# A minibinder against the ankyrin repeat protein At2g01680

The starting design is a 64-residue minibinder with three helices. It sits with helix 1, helix 2 and the following loop against its target, the ankyrin repeat-containing protein At2g01680 from Pentapetalae. All structures and outcomes here come from computer prediction, not measurement, and real binding may differ.

Target sequence: MESSKSLRFITHQSFFSAVRSSDLESLKQIVEKLARDEQPNGSSPVYDLMAMQNDAGQTALYIAAENDLGSVFSYLIKFCDCEVAKIRSKSDMDAFHVAAKKGHLGMILILFDFERLR

Starting binder sequence: MPKKKQSKQILELFKALFKRLKAEGASPEEIRRLAARFRSMPDAEEIDEDFEDLDEVVRRILYA

Backbone model:
Amino acid sequence: MESSKSLRFITHQSFFSAVRSSDLESLKQIVEKLARDEQPNGSSPVYDLMAMQNDAGQTALYIAAENDLGSVFSYLIKFCDCEVAKIRSKSDMDAFHVAAKKGHLGMILILFDFERLR
Amino acid sequence: MPKKKQSKQILELFKALFKRLKAEGASPEEIRRLAARFRSMPDAEEIDEDFEDLDEVVRRILYA
Repeated sequence: MESSKSLRFITHQSFFSAVRSSDLESLKQIVEKLARDEQPNGSSPVYDLMAMQNDAGQTALYIAAENDLGSVFSYLIKFCDCEVAKIRSKSDMDAFHVAAKKGHLGMILILFDFERLR
Repeated sequence: MPKKKQSKQILELFKALFKRLKAEGASPEEIRRLAARFRSMPDAEEIDEDFEDLDEVVRRILYA
């Protein structure tokens, strides 16, 4: 009865729940467990998790930027590249745009430095 | 929230950010890329009225 889709769905819900609740310990456990499953051919389940979008098209980095979740944001961005950081939600905004509209200066500065150095 | 007030708040954030980045050694090209990032918002046309003087704002901050 169980399928890999059901297991991934539970993992994805736990991941976004940990992000929204700023539960850095749960977030680290999820990411670290997934990192142990790194594929020999270069695929990265952690990267795929960072690129994953919820029903509103939001990535975890987007949610952290929108809600000014500084500790979560600083942790997540270490696993992102510029392509993931620029993924747009269904509102056609990325993490930089939503941080700017919300006035979260700290998030904007981190994203600018991240994009500038890459 | 009134769109004119929101646009003014974003512009003031933009000015403060540019002054800080200039002080930290950001190049004029990097500052212009940041301005382009702000303009790529989905409601940029409503904000763009306040950004009509963006080149003047950037010049004033970088070369004043």

Below, residues numbered up to 64 belong to the binder, and those from 86 upward belong to the target.

On helix 1, the binder's Leu13, Leu17, Arg20 and Leu21 cover a largely nonpolar stretch of the target made of Gly103, Leu105, Ile108, Leu109 and Phe112. On helix 2, Leu34 and Phe38 rest on the target's Phe96. Arg37 forms salt bridges with Asp94 and Glu115, Glu30 pairs with Arg116, and Ser40 hydrogen-bonds to His97. In the loop, Met41 lies against His97 and Lys101, Pro42 against Asp92 and Met93, and Asp43 pairs with Lys101.

Each variant is made from the best design so far and compared with it.

## Helix 1 beside the target's Gly103

The first variant carries L13T, A36E and V57E, and is about as good a predicted binder as the start. Leu13 packs against the target's Gly103, Leu105 and Ile108, whereas the shorter threonine only grazes them and Ala100. Positions 36 and 57 have no lasting contact with the target before or after. The leucine's packing seems dispensable here, but with no gain the mutations are set aside.

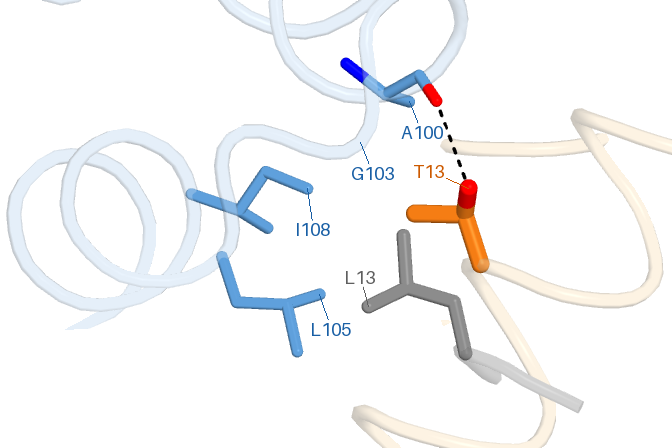
L13T near the target's Ala100, Gly103, Leu105 and Ile108, with the old side chain in gray, the new one in orange and target residues in blue. The close-ups each come from a single predicted structure, whose polar contacts are dashed; the text goes by what most predictions agree on, which may be fewer bonds.

Combining L13H with S40T leaves predicted binding essentially unchanged. His13 touches Gly103 but gives up Leu105 and Ile108. Thr40 keeps a hydroxyl and the hydrogen bond to His97, and adds a backbone hydrogen bond to Arg88. Meanwhile Arg37 loses its backbone hydrogen bond to His97, and Met41 leaves Lys101. Gains and losses may cancel, and the starting design stays.

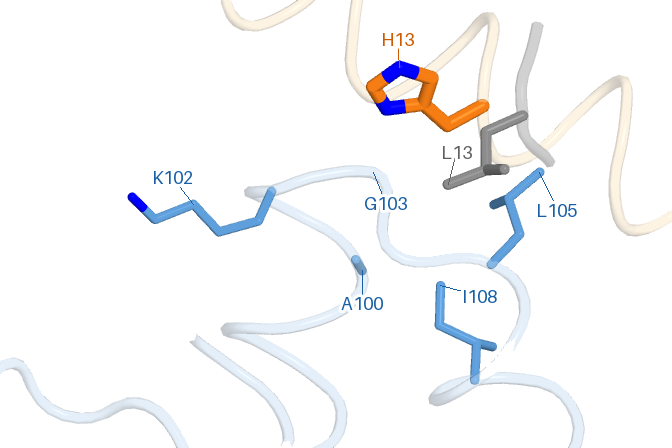
L13H with the target's Ala100, Lys102, Gly103, Leu105 and Ile108.

## The loop and the charges of helix 2

With Q6E and P42I, the variant is a poorer predicted binder. In the start, Gln6 on helix 1 just brushes the target's Lys101, while Pro42 sits on Asp92 and Met93. The variant cannot be placed on the target with confidence, so its contacts are unknown. Proline restricts the backbone, and removing it may loosen the loop, but the two mutations cannot be separated here. Neither is kept.

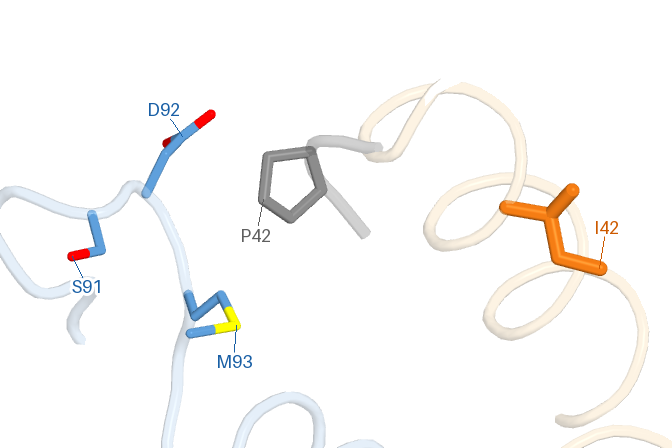
P42I, with the variant laid onto the earlier design's pose, beside the target's Ser91, Asp92 and Met93.

E30V together with R37K also makes a poorer predicted binder. Valine cannot form Glu30's salt bridge with Arg116. Lysine keeps the charge of Arg37, but lacks the broad guanidinium group that suits bridging Asp94 and Glu115 at once. These explanations are only inferences, since no reliable binding position emerges. The pair is dropped.

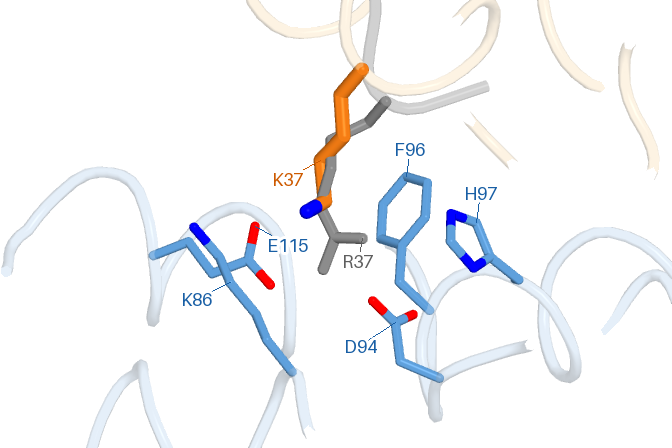
R37K, with the variant laid onto the earlier design's pose, among the target's Lys86, Asp94, Phe96, His97 and Glu115.

The variant with E30Y and R37I is likewise a poorer predicted binder, and is discarded. Its placement is too uncertain to read contacts from. Neither new side chain is charged, so the original salt bridges to Arg116, Asp94 and Glu115 cannot form. That is a plausible cost, though either position could be responsible.

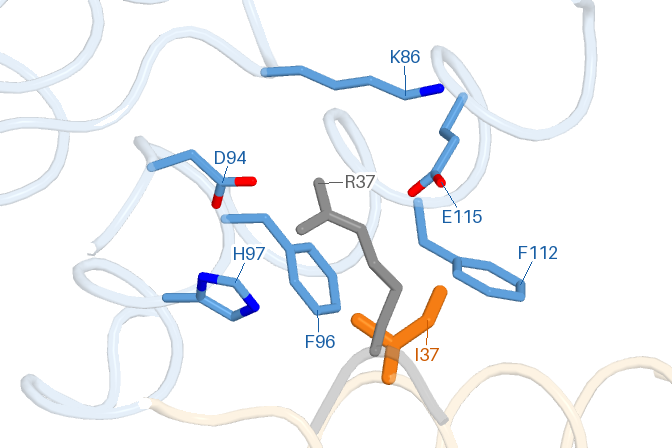
R37I with the target's Lys86, Asp94, Phe96, His97, Phe112 and Glu115.

## The inner face of helix 1

Pairing L13H with L17A gives a far better predicted binder. In place of the leucine's nonpolar packing, His13 hydrogen-bonds to the target's backbone at Ala100 and Gly103 and rests on Gly103. Ala17 only skims Leu105, Ile108 and Leu109, which Leu17 had packed against. Elsewhere, the binder's Ile10 reaches Lys101 and Arg33 reaches Phe112, while Leu34 leaves Phe96 and Arg37 loses its backbone hydrogen bond to His97.

L13H made no such hydrogen bonds earlier, when Leu17 was present. One reading is that a smaller residue a helical turn away lets the histidine settle against the target's backbone. L17A is not tested alone, so the credit belongs to the pair. Both mutations are carried forward in the best design so far.

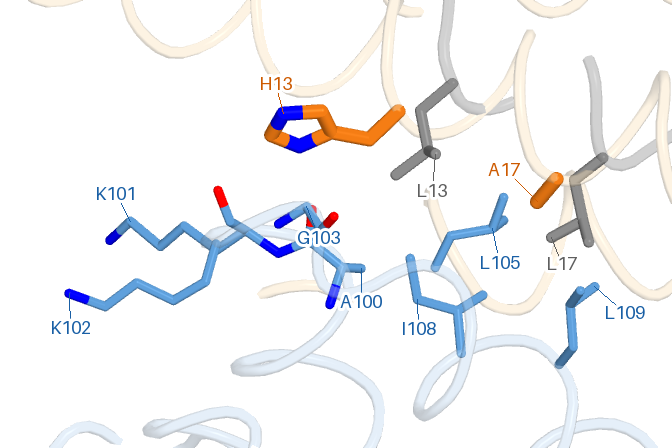
L13H and L17A facing the target's Ala100, Lys101, Lys102, Gly103, Leu105, Ile108 and Leu109.

## Around the target's His97 and its charged neighbors

Adding E30D and S40T yields a comparable predicted binder. Glu30 now lies against the target's Arg118, and the shorter aspartate instead makes a salt bridge with Arg116. Thr40 keeps the hydrogen bond to His97 and adds a backbone one. Leu34 regains Phe96, and Met41 loses Ala100. The extra polar contacts bring no clear advantage, so neither mutation is retained.

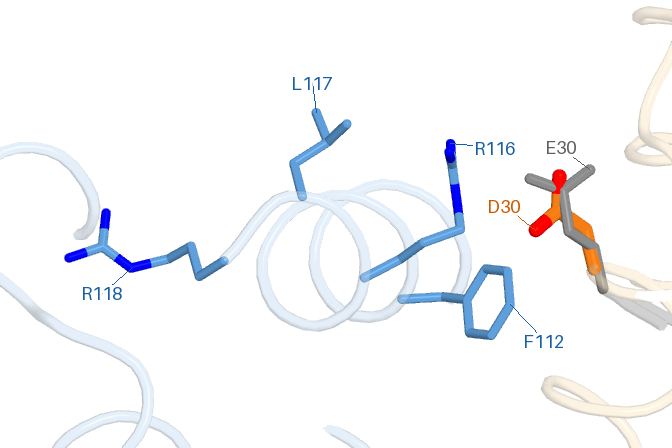
E30D near the target's Phe112, Arg116, Leu117 and Arg118.

The combination of Q6E, R37A and P42Y is a far poorer predicted binder. Glu6 turns a packing contact with Lys101 into a salt bridge. Ala37, however, keeps only the contact with Phe96, losing the arginine's bonds to Asp94, Glu115 and His97. Tyr42 finds no stable contact where proline sat on Asp92 and Met93. The binder shifts, with Phe38 leaving Phe96 and Ser40 losing its bond to His97. The losses at 37 and 42 are the likely causes, and the variant is rejected.

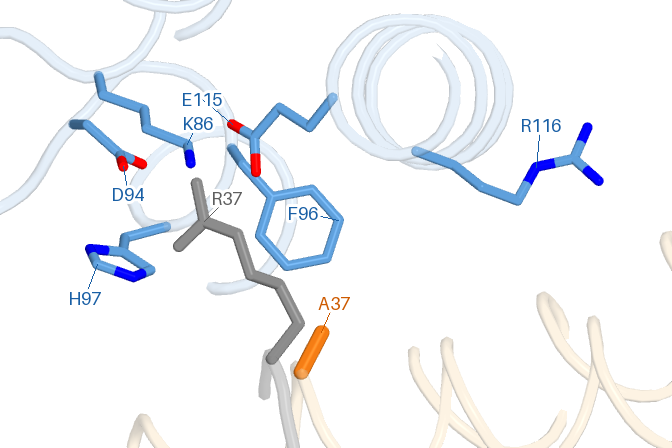
R37A among the target's Lys86, Asp94, Phe96, His97, Glu115 and Arg116.

H13Q with M41T makes a poorer predicted binder. Gln13 packs on Gly103 and Ile108 but, although polar, does not reproduce the histidine's hydrogen bonds to the target's backbone. Thr41 still touches His97 but no longer reaches Ala100, and Leu21 slips off Leu109. Either mutation could account for the decline, and His13 and Met41 stay.

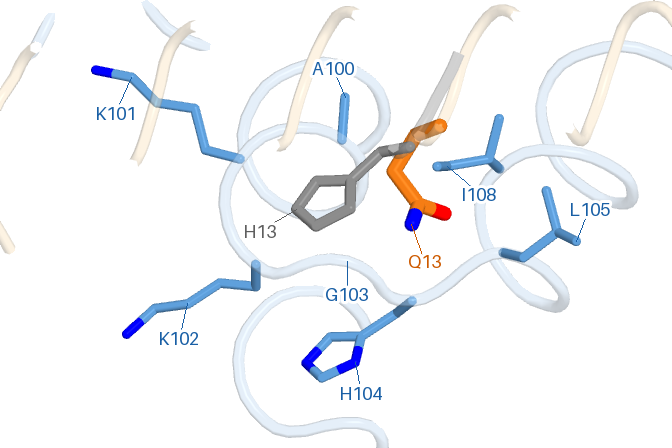
H13Q beside the target's Ala100, Lys101, Lys102, Gly103, His104, Leu105 and Ile108.

Predicted binding holds level with E12K and E30D. Position 12 on helix 1 has no lasting target contact with either charge. Asp30 again trades packing on Arg118 for a salt bridge with Arg116, perhaps one too exposed to water to add much. Neither mutation is adopted.

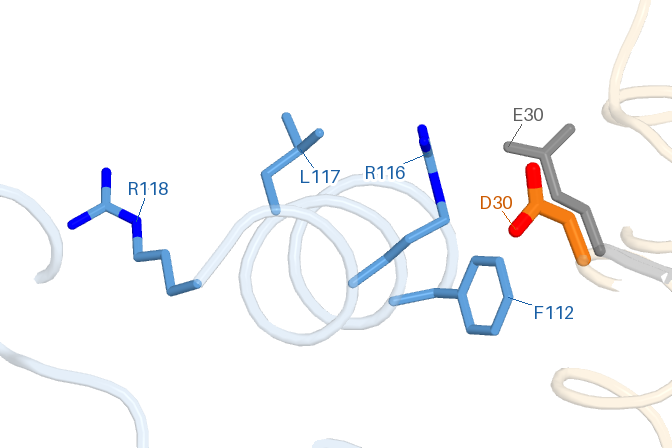
E30D with the target's Phe112, Arg116, Leu117 and Arg118.

A variant with H13T and M41A is a poorer predicted binder. Thr13 touches only Ile108, without the hydrogen bonds to Ala100 and Gly103, and Ala41 keeps His97 but loses Ala100. Threonine at 13 was tolerated in the starting design, where there were no such bonds to lose. This fits a useful role for His13, but Met41 has again changed alongside it. The variant is not kept.

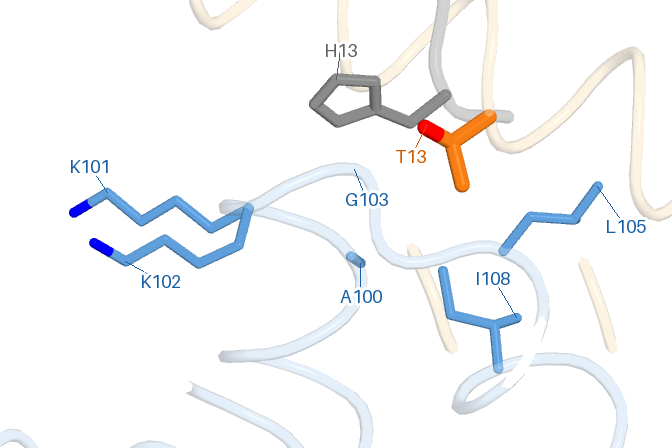
H13T with the target's Ala100, Lys101, Lys102, Gly103, Leu105 and Ile108.

Introducing L34F and S40F produces a far poorer predicted binder. Phe34 touches both Phe96 and Phe112, where the leucine touched only Phe112. Phe40 has no hydroxyl to bond with His97, and merely grazes it and Arg88. Ala26 and Glu30 come against Phe112 as Arg33 leaves it, Arg37 loses its hydrogen bond to His97, and Phe38 loses Ile108. The two bulky rings may disturb the seating of helix 2, and both are dropped.

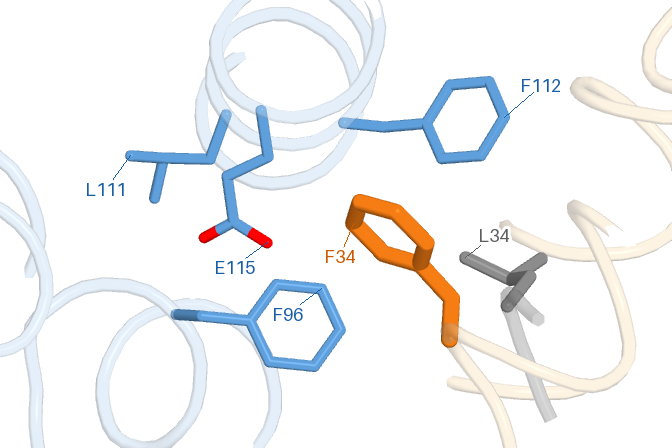
L34F near the target's Phe96, Leu111, Phe112 and Glu115.

## The rim, helix 2 and positions outside the interface

I47L, F51G and Y63N together give an equivalent predicted binder. Positions 47 and 51 lie in the loop and 63 in helix 3, and none holds a contact with the target before or after. Ser40 gains a backbone hydrogen bond to Arg88, while Met41 loses Ala100. Even removing two aromatic side chains here matters little, and the best design so far stands.

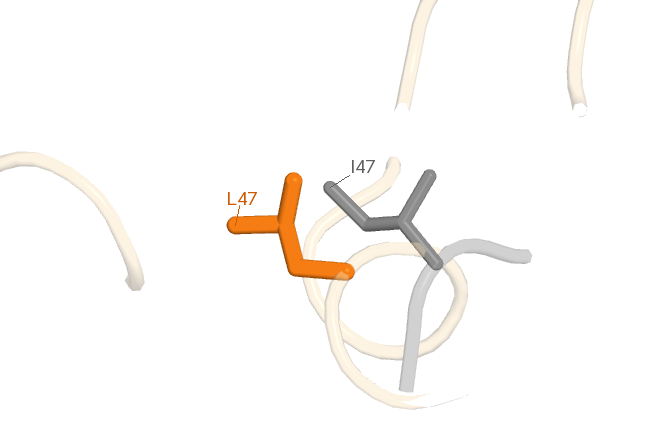
I47L, with no target residue close enough to be drawn.

With Q6E and E30N, the variant is neither a better nor a poorer predicted binder, and it is set aside. Glu6 adds a salt bridge to its packing on Lys101, while the neutral Asn30 moves from Arg118 to Phe112 and Arg116. Unless the effects cancel, neither charge matters much. This points toward positions 37 and 42 in the earlier variants that carried Q6E or lost the acid at 30.

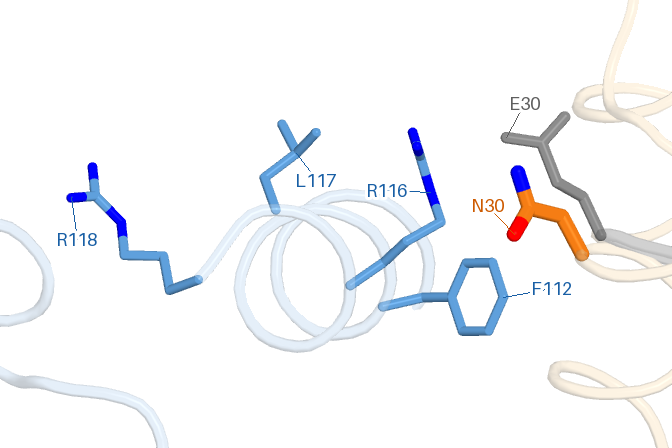
E30N near the target's Phe112, Arg116, Leu117 and Arg118.

The pair R37L and S40G makes a far poorer predicted binder. Leu37 packs on Phe96, Phe112 and Arg116 but cannot bond to Asp94, Glu115 or His97. Gly40 loses the serine's hydrogen bond to His97, and glycine also tends to destabilize helices. Glu30 gains a salt bridge with Arg118, but that and the new packing apparently cannot replace the lost polar network. Arg37 and Ser40 remain.

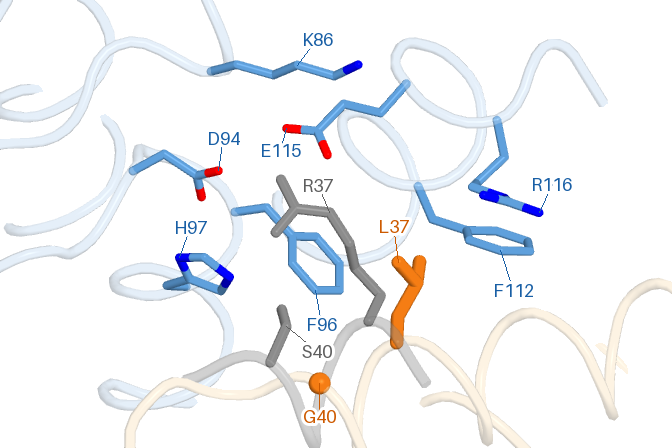
R37L and S40G with the target's Lys86, Asp94, Phe96, His97, Phe112, Glu115 and Arg116.

F14A combined with R32Y is a better predicted binder. Neither position 14 on helix 1 nor position 32 on helix 2 has a lasting target contact, before or after. Elsewhere, Leu34 regains Phe96, Ser40 adds a backbone hydrogen bond to His97, and Pro42 reaches His97. The mutated residues' own contacts do not explain the gain, which may come from a small change in how the binder's helices pack. Both mutations are carried forward.

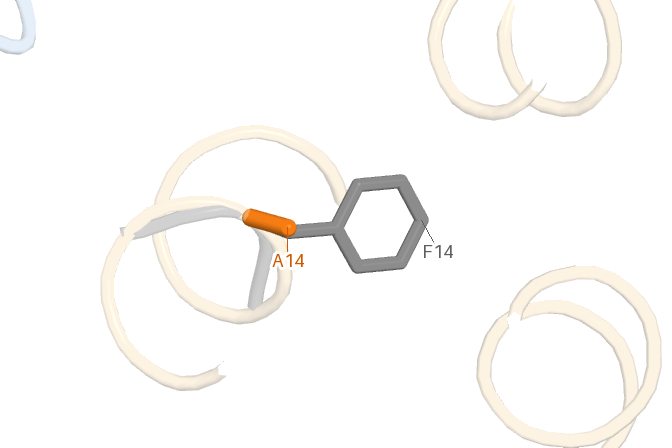
F14A, with no target residue near enough to be drawn.

Adding L11R, S40T and I47L gives a better predicted binder. Positions 11 and 47 stay out of steady contact with the target. Thr40 keeps the serine's hydrogen bonds to His97 and adds a backbone one to Arg88, while Pro42 leaves His97. The Arg88 bond may help, but it has appeared before without a gain, as have S40T and I47L. The cause is unresolved, and all three mutations are kept.

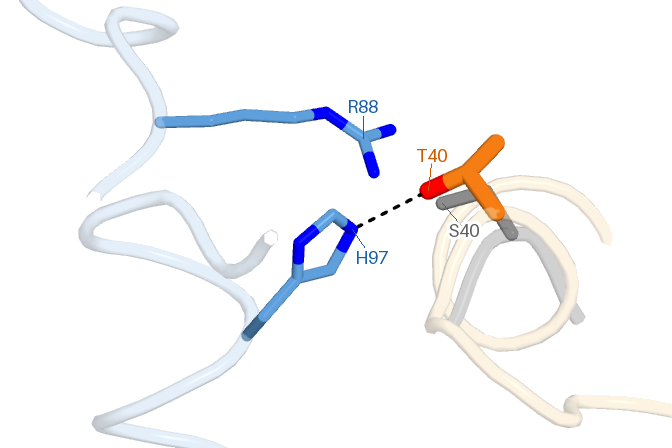
S40T with the target's Arg88 and His97.

## The interface as a whole

That variant is the best design overall. It carries L11R, L13H, F14A, L17A, R32Y, S40T and I47L, and is a far better predicted binder than the start, with a confidently modelled interface.

Final binder sequence: MPKKKQSKQIREHAKAAFKRLKAEGASPEEIYRLAARFRTMPDAEELDEDFEDLDEVVRRILYA

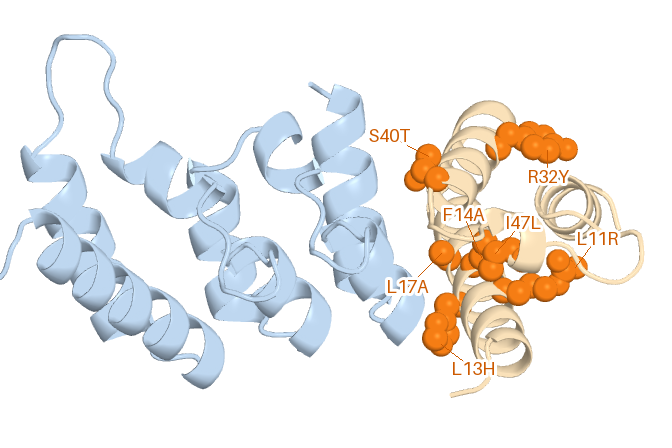
The whole final complex, with the target in pale blue, the binder in pale orange and the side chains that differ from the start as orange spheres.

The predictions favor arginine at binder position 37, bridging the target's Asp94 and Glu115, lying on Phe96 and hydrogen-bonding to His97. Every variant replacing it fares worse, although each also carries another mutation. They also favor histidine at 13 together with alanine at 17. In the final design, this histidine bonds to the target's backbone at Ala100, Lys101 and Gly103.

Position 40 suits a small hydroxyl side chain, serine or threonine, beside His97. Around these polar contacts, the favored design keeps nonpolar packing: Leu21 on Phe112, Leu34 on Phe96 and Phe112, Phe38 on Phe96, Ala100 and Ile108, Met41 on His97, and Pro42 on Asp92 and Met93. Positions 6 and 30 are more permissive, and added salt bridges there bring no evident benefit.

The predictions argue against replacing Arg37 or Pro42, changing His13 while shortening Met41, putting bulky rings at 34 and 40 together, or removing the hydroxyl at 40. Positions away from the target remain worth exploring, since changes there can accompany better predicted binding.